Q: The target is a glutaredoxin from Pseudoteredinibacter: MSRMTKANILTLYQQSLCPYCIKTRKAIKRLDLKITMKDVGFSGKVRQELIKGGGKSQVPCLRIEGKNQATQWLYESADIIRYLESLKSASA

The starting design is an 87-residue minibinder: SSYEEEEIDLLKDIVEGIKNIYNKVKKSKEVEASEKDVKRDYKEGKKTIDAIMKNGSKKLRKLGKKYLKLFEKYYKKLMKLLKKKLS

In silico complex, binder last:
């Protein structure tokens, strides 16, 4: 339960052949993180979801849903990877 | 070197990526993807392969040409498939 009380729900909006998305997906795999993947190239609904929530269609974008916090939409692969790495350091 | 290995891995990932797109479209009963979206994704992949070859060693350029040929082959198959599934 203690791990779950600090866990955010993570969703990565991404596109298969975008090099920044590839880099981000590889980082997720390396970190052994379970993150829901949504492909903006294969669903107009997913693309609209990203635009409405995050404000722009740019990928990769990480949606971070925290308890008692506003949902955060984090852009830029470097910032996303840094955030994900910080989760592993905190949970170690 | 780890830099060259990362570039080789990226080439492999891009080709595997377009194969996966092709298979996903092939399996789909209804495709929501537009030709515009798929073409945009293709252009990102091609731009990356071209950059790797432009800046790479002779060895990396040779590998890049091999992977580009395969990438283009799958892109042609993918666009043909998309046109069939999109009226």
């Amino acid at each position: 339960m203690s791990r779950m009380t600090k866990a955010n729900i993570l969703t990565l909006y991404q596109q298969s052949l975008c090099p920044y998305c590839i880099k981000t997906r590889k980082a997720i795999k390396r970190l052994d993180l379970k993150i829901t993947m949504k492909d903006v190239g294969f669903s107009g609904k997913v693309r609209q979801e990203l635009i409405k929530g995050g404000g722009k269609s740019q990928v990769p974008c990480l949606r971070i849903e925290g308890k008692n916090q506003a949902t955060q939409w984090l852009y830029e692969s470097a910032d996303i990877i840094r955030y994900l790495e910080s989760l592993k350091s905190a949970s170690a | 070197s780890s830099y060259e290995e990362e570039e080789i891995d990226l080439l492999k990932d891009i080709v595997e990526g377009i194969k996966n797109i092709y298979n996903k479209v092939k399996k789909s009963k209804e495709v929501e993807a537009s030709e515009k979206d798929v073409k945009r994704d293709y252009k990102e992949g091609k731009k990356t392969i071209d950059a790797i070859m432009k800046n790479g060693s002779k060895k990396l350029r040779k590998l890049g040409k091999k992977y580009l040929k395969l990438f283009e082959k799958y892109y042609k198959k993918l666009m043909k498939l998309l046109k069939k599934k999109l009226s």

Where do they meet?

A: The site centres on two target loops, Gln15 to Cys18 and Val40 to Ser43, bordered by helical Pro19, Ile22, Lys26 and Arg47 and by Asp39 on a strand. The binder mainly uses its first two helices. All structures and outcomes here are computed predictions, untested by experiment. Each candidate is made from, and compared with, the best design so far, called the reference.

Q: What does changing the binder's glutamate 44 to arginine do?

A: It is predicted to bind worse, so the starting design stays the reference. Glu44, on helix 2, only grazes target Leu17, Cys18 and Pro19. With arginine, the complex is too uncertain for its contacts to explain why.

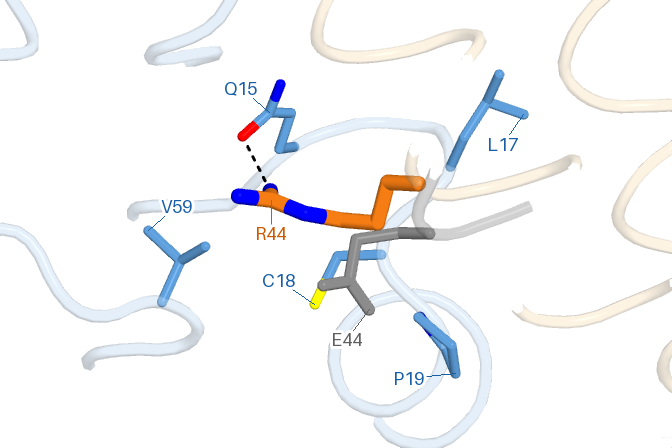
Glutamate 44 to arginine, with the old side chain gray, the new one orange, and target residues including Cys18 and Pro19 blue. These views use one predicted model apiece and draw its polar contacts as dashes; the description keeps to bonds found in a majority of the models.

Q: And leucine 10 to isoleucine, on helix 1?

A: This is expected to reduce affinity sharply and is dropped. Leu10 rests against target Ile22. Branching nearer the backbone may spoil that fit, though the candidate cannot be placed reliably.

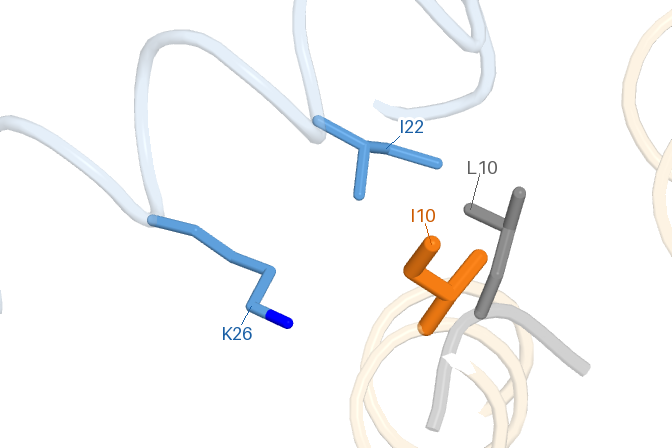
Leucine 10 to isoleucine, beside target Ile22 and Lys26.

Q: What about valine 38 to isoleucine, on helix 2?

A: The candidate is predicted to bind better and becomes the reference. Val38 has no consistent target contact, whereas Ile38 reaches target Phe42, so the extra carbon probably helps bury that ring. Elsewhere, binder Thr48 gains contact with target Pro19, while binder Lys24 loses its salt bridge to target Asp39.

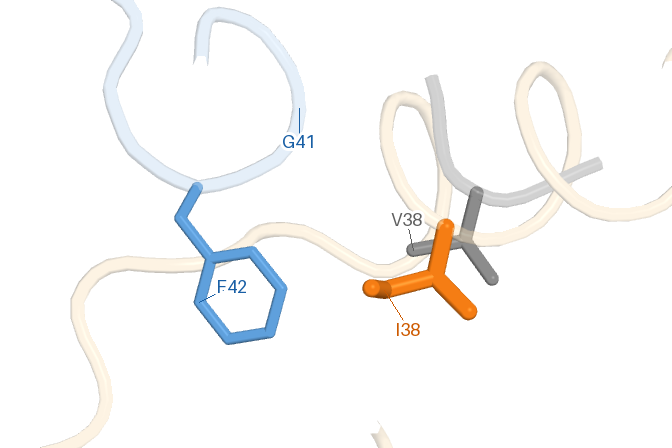
Valine 38 to isoleucine, with target Gly41 and Phe42.

Q: How does aspartate 41 to asparagine fare, on the same helix?

A: It is predicted to bind far worse and is discarded. Both side chains lie against target Gln15 and Leu17, but asparagine loses the hydrogen bonds to Gln15 and the Leu17 backbone. A neutral amide may suit this loop less than a carboxylate, which is a stronger hydrogen-bond acceptor.

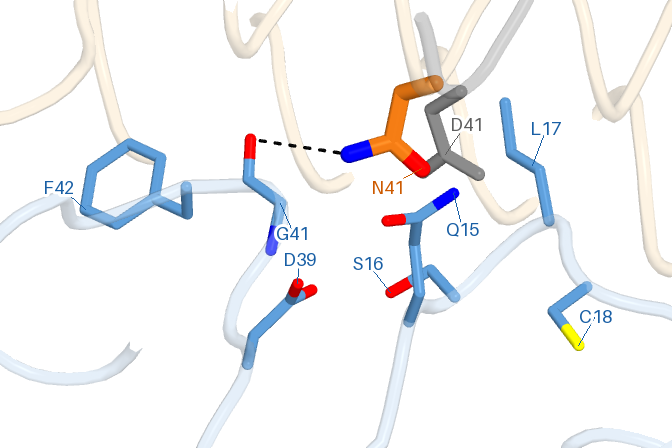
Aspartate 41 to asparagine, at target Gln15, Ser16 and Leu17.

Q: What happens with glutamate 44 to threonine?

A: The edit is expected to enhance affinity and is carried forward. In the reference, Glu44 touches target Cys18 and Pro19; Thr44 touches only Cys18. Added contact cannot explain the gain, but a short, neutral side chain may cost less to shield from water.

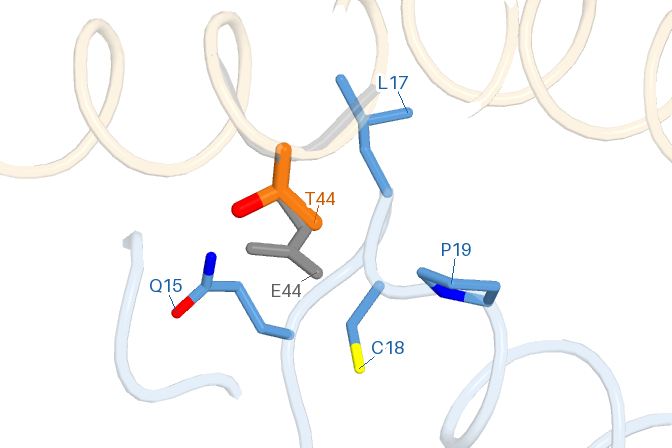
Glutamate 44 to threonine, near target Cys18 and Pro19.

Q: And asparagine 55 to tyrosine, further along helix 2?

A: Predicted binding is about the same, and the reference stands. Neither side chain keeps in touch with the target.

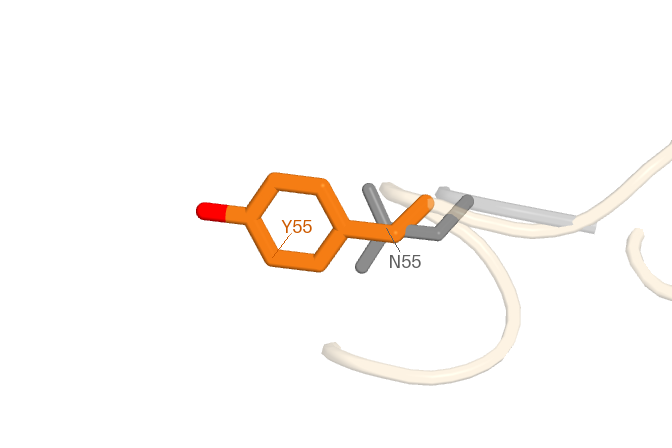
Asparagine 55 to tyrosine, with no target residue close enough to show.

Q: With Thr44 in place, what does aspartate 41 to asparagine do?

A: This candidate is predicted to bind worse, so Asp41 stays. Asparagine keeps hydrogen bonds to the target backbone at Ser16 and Leu17, adds one at Gly41, and removes a negative charge near target Asp39. However, the bond to target Gln15 goes, as do binder Ile18's contact with target Leu17 and binder Asp37's salt bridge to target Arg47. The losses apparently outweigh the gains.

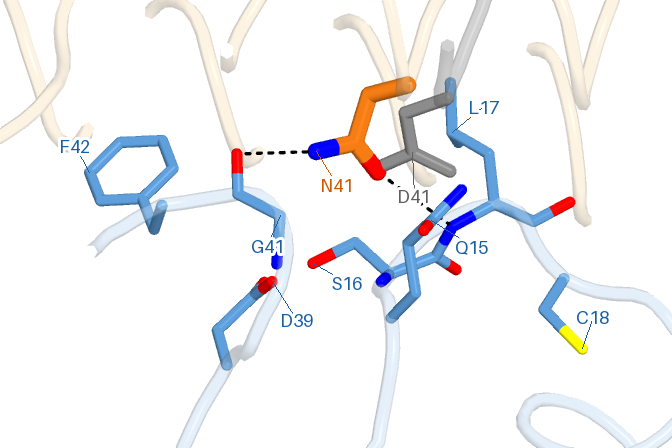
Aspartate 41 to asparagine, with target Gln15, Leu17, Asp39 and Gly41.

Q: What of aspartate 37 to serine, a turn earlier?

A: It is expected to reduce affinity and is left out. Asp37 sits against target Gly41 and pairs with target Arg47. Serine merely brushes Gly41 and has no charge for the salt bridge; either loss could matter. Binder Asp41 also gives up its bond to the target's Ser16 backbone.

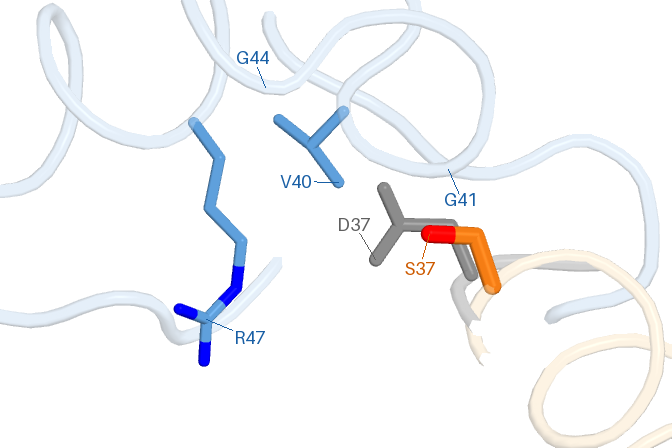
Aspartate 37 to serine, near target Gly41 and Arg47.

Q: On helix 1, how about valine 25 to lysine?

A: Much worse binding is predicted, so valine remains. Both residues contact target Phe42, but the backbone hydrogen bond between binder Ala33 and Phe42 disappears. A long, charged side chain may unsettle the nonpolar packing around that ring.

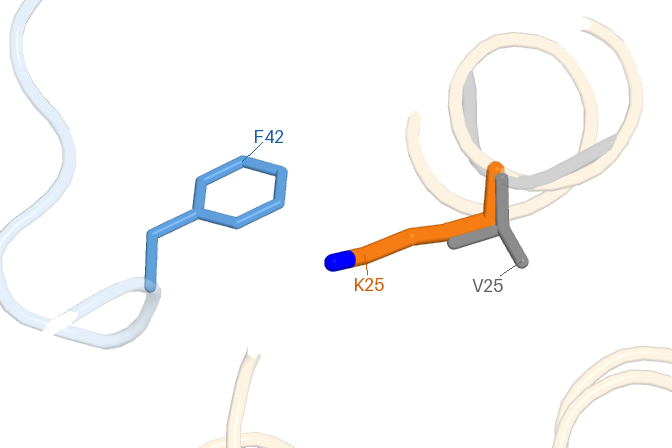
Valine 25 to lysine at target Phe42, with the old binder overlaid on the new pose.

Q: And aspartate 50 to lysine, on helix 2?

A: Expected affinity hardly moves, and the edit is not kept. Neither residue engages the target steadily. Binder Ile18 loses contact with target Leu17, at no evident cost.

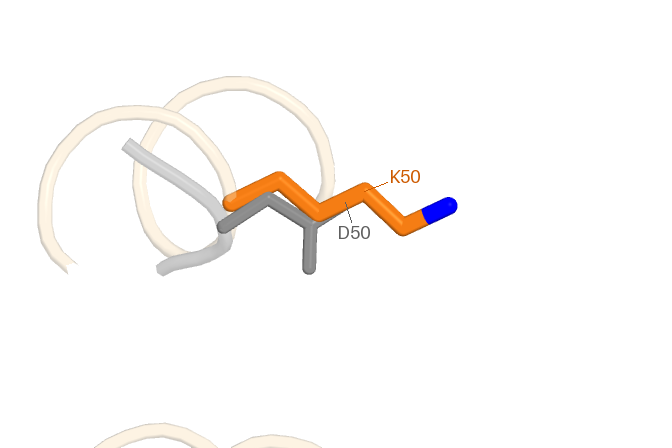
Aspartate 50 to lysine, with no target residue near enough to draw.

Q: What comes of isoleucine 21 to methionine, on helix 1?

A: It is predicted to bind better, making this the new reference. Ile21 lies against target Ser16 and Leu17; Met21 keeps both and also reaches target Phe42. Its longer, flexible side chain plausibly bridges the two loops better. The gain comes despite binder Asp37 losing its salt bridge to target Arg47.

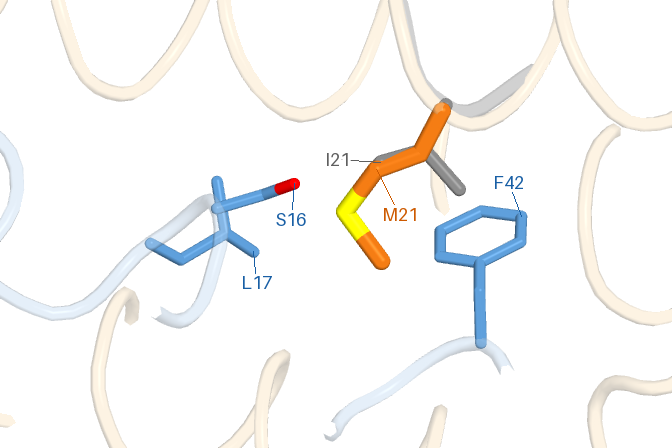
Isoleucine 21 to methionine, with target Ser16, Leu17 and Phe42.

Q: How does aspartate 41 to asparagine do alongside Met21?

A: A large drop in affinity is expected, and the reference holds. Packing against target Gln15 and Leu17 survives, as does the bond to the Leu17 backbone. The hydrogen bonds to Gln15 and the Ser16 backbone are lost, again suggesting that this target loop prefers a carboxylate.

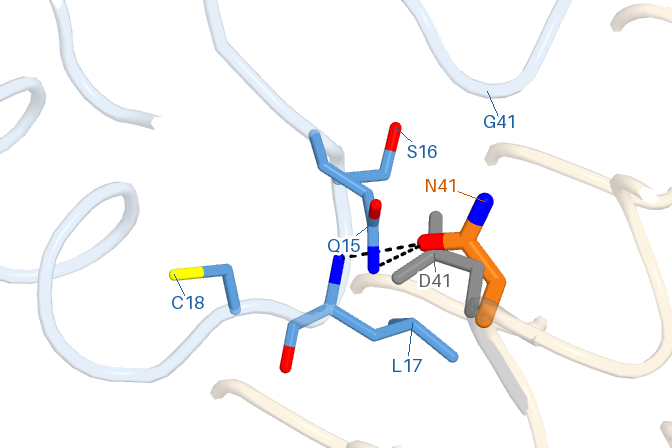
Aspartate 41 to asparagine, beside target Gln15 through Cys18.

Q: What about threonine 44 to arginine?

A: The candidate is predicted to bind worse, so Thr44 is retained. Arginine still touches target Cys18, but binder Asp41 loses its hydrogen bond to target Gln15. A bulky positive neighbour may disturb that aspartate.

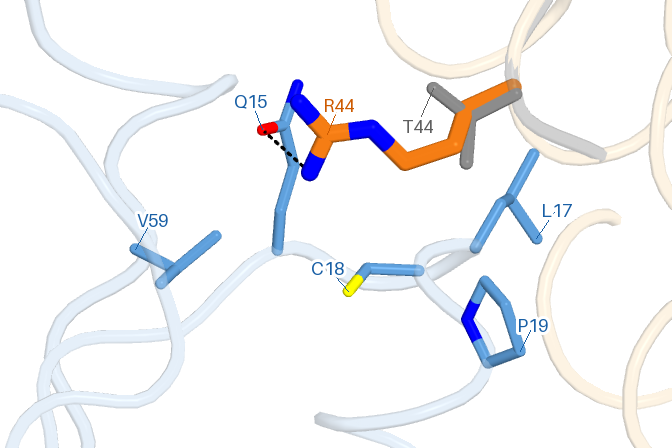
Threonine 44 to arginine, near target Gln15, Cys18 and Pro19.

Q: And serine 2 to proline?

A: Predicted binding is essentially unchanged, and serine stays. This position, in the binder's opening loop, has no lasting target contact either way.

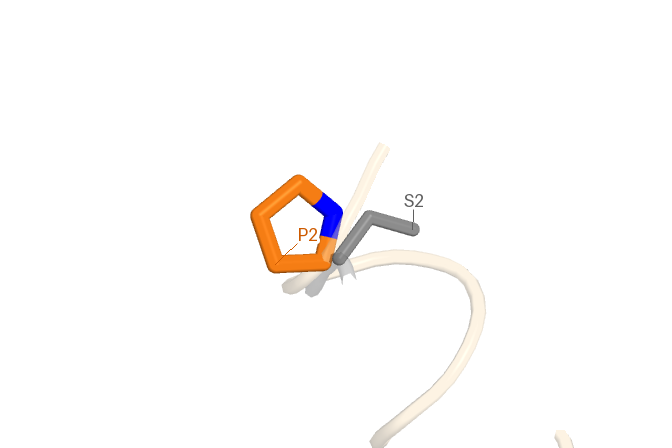
Serine 2 to proline, with no target residue within drawing range.

Q: What does aspartate 41 to leucine give?

A: It is expected to reduce affinity greatly and is set aside. Leucine has a similar branched shape but cannot make aspartate's hydrogen bonds to target Gln15 and the adjoining backbone. That is a likely cause, though no dependable binding arrangement emerges.

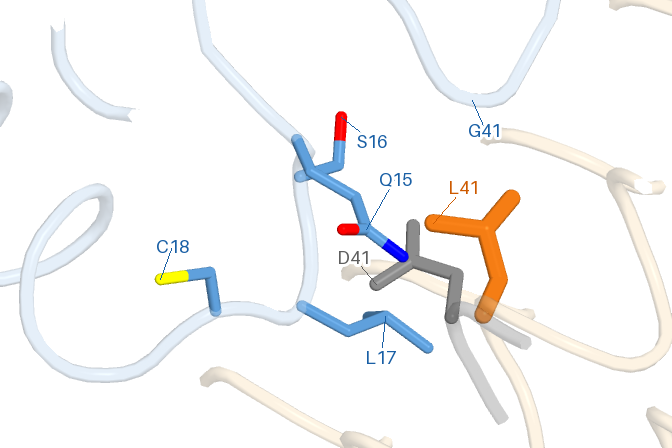
Aspartate 41 to leucine, with target Gln15, Ser16 and Leu17.

Q: Next to it, what about arginine 40 to glutamine?

A: The candidate is predicted to bind about equally well, so the reference keeps Arg40. Glutamine removes a positive charge near target Arg47 and skims target Gln15, and binder Asp37 regains its salt bridge to Arg47. These contacts look favorable and do not explain the lack of benefit.

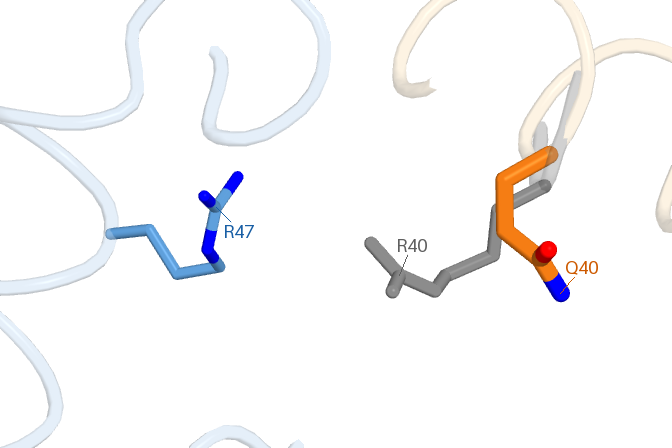
Arginine 40 to glutamine, beside target Arg47.

Q: And aspartate 41 to tyrosine?

A: Far worse binding is predicted, and Asp41 remains. The large ring probably cannot fit where aspartate bonds to target Gln15, Ser16 and Leu17, but the binder's placement is too doubtful to confirm this.

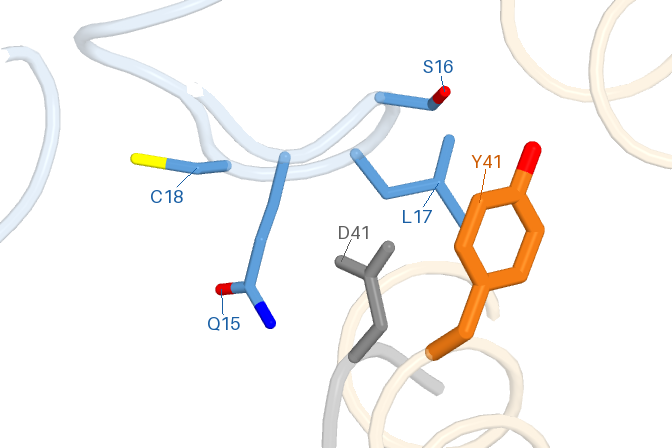
Aspartate 41 to tyrosine, at target Gln15 through Cys18.

Q: How does aspartate 13 to glutamate fare, on helix 1?

A: Expected affinity stays about level, and the edit is not adopted. Asp13 touches target Ile22 and forms a salt bridge with target Lys26. Glutamate keeps only the Ile22 contact, suggesting that the bridge contributes little.

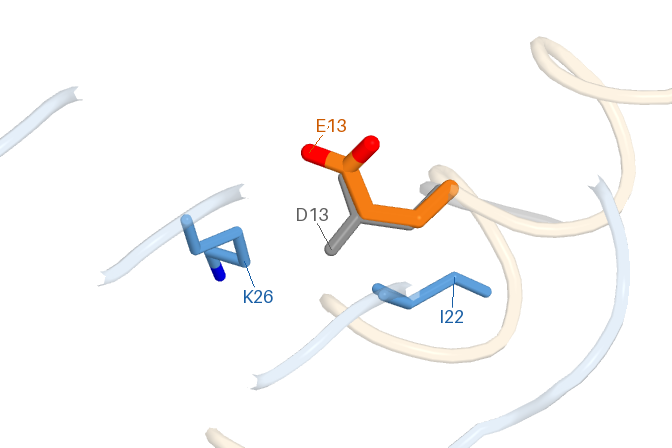
Aspartate 13 to glutamate, with target Ile22 and Lys26.

Q: Which design comes out best overall?

A: The one combining valine 38 to isoleucine, glutamate 44 to threonine and isoleucine 21 to methionine: SSYEEEEIDLLKDIVEGIKNMYNKVKKSKEVEASEKDIKRDYKTGKKTIDAIMKNGSKKLRKLGKKYLKLFEKYYKKLMKLLKKKLS

It is predicted to bind far better than the starting design, with moderate confidence in the modelled interface.

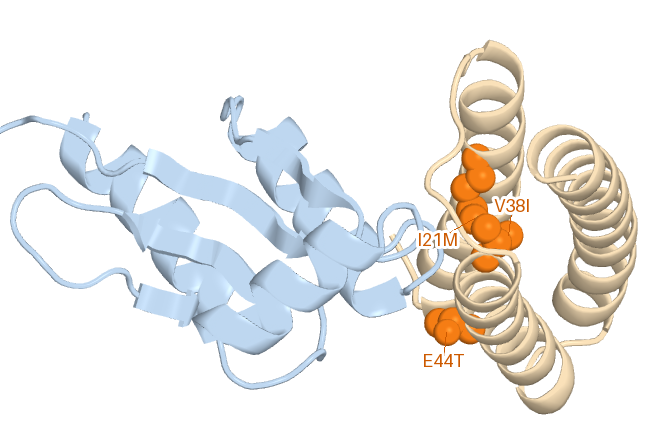
The final complex, with the target pale blue, the binder pale orange, and binder Met21, Ile38 and Thr44 as orange spheres.

Q: So what does this target want from a binder?

A: The predictions favor aspartate at binder position 41, hydrogen-bonded to target Gln15 and the backbone of Ser16 and Leu17. They also favor nonpolar cover for target Phe42, from binder Met21, Val25 and Ile38. Leucine is preferred at position 10, against target Pro19 and Ile22, small, neutral threonine at 44, beside target Cys18, and aspartate over serine at 37. Binder Ile18 and Phe71 also contact target Leu17, but no edit probes them.

The predictions argue against asparagine, leucine or tyrosine at binder position 41, arginine at 44, lysine at 25 and isoleucine at 10. Individual salt bridges appear to matter less than the hydrogen bonds and nonpolar fit, and edits away from the interface leave predicted binding much as it is.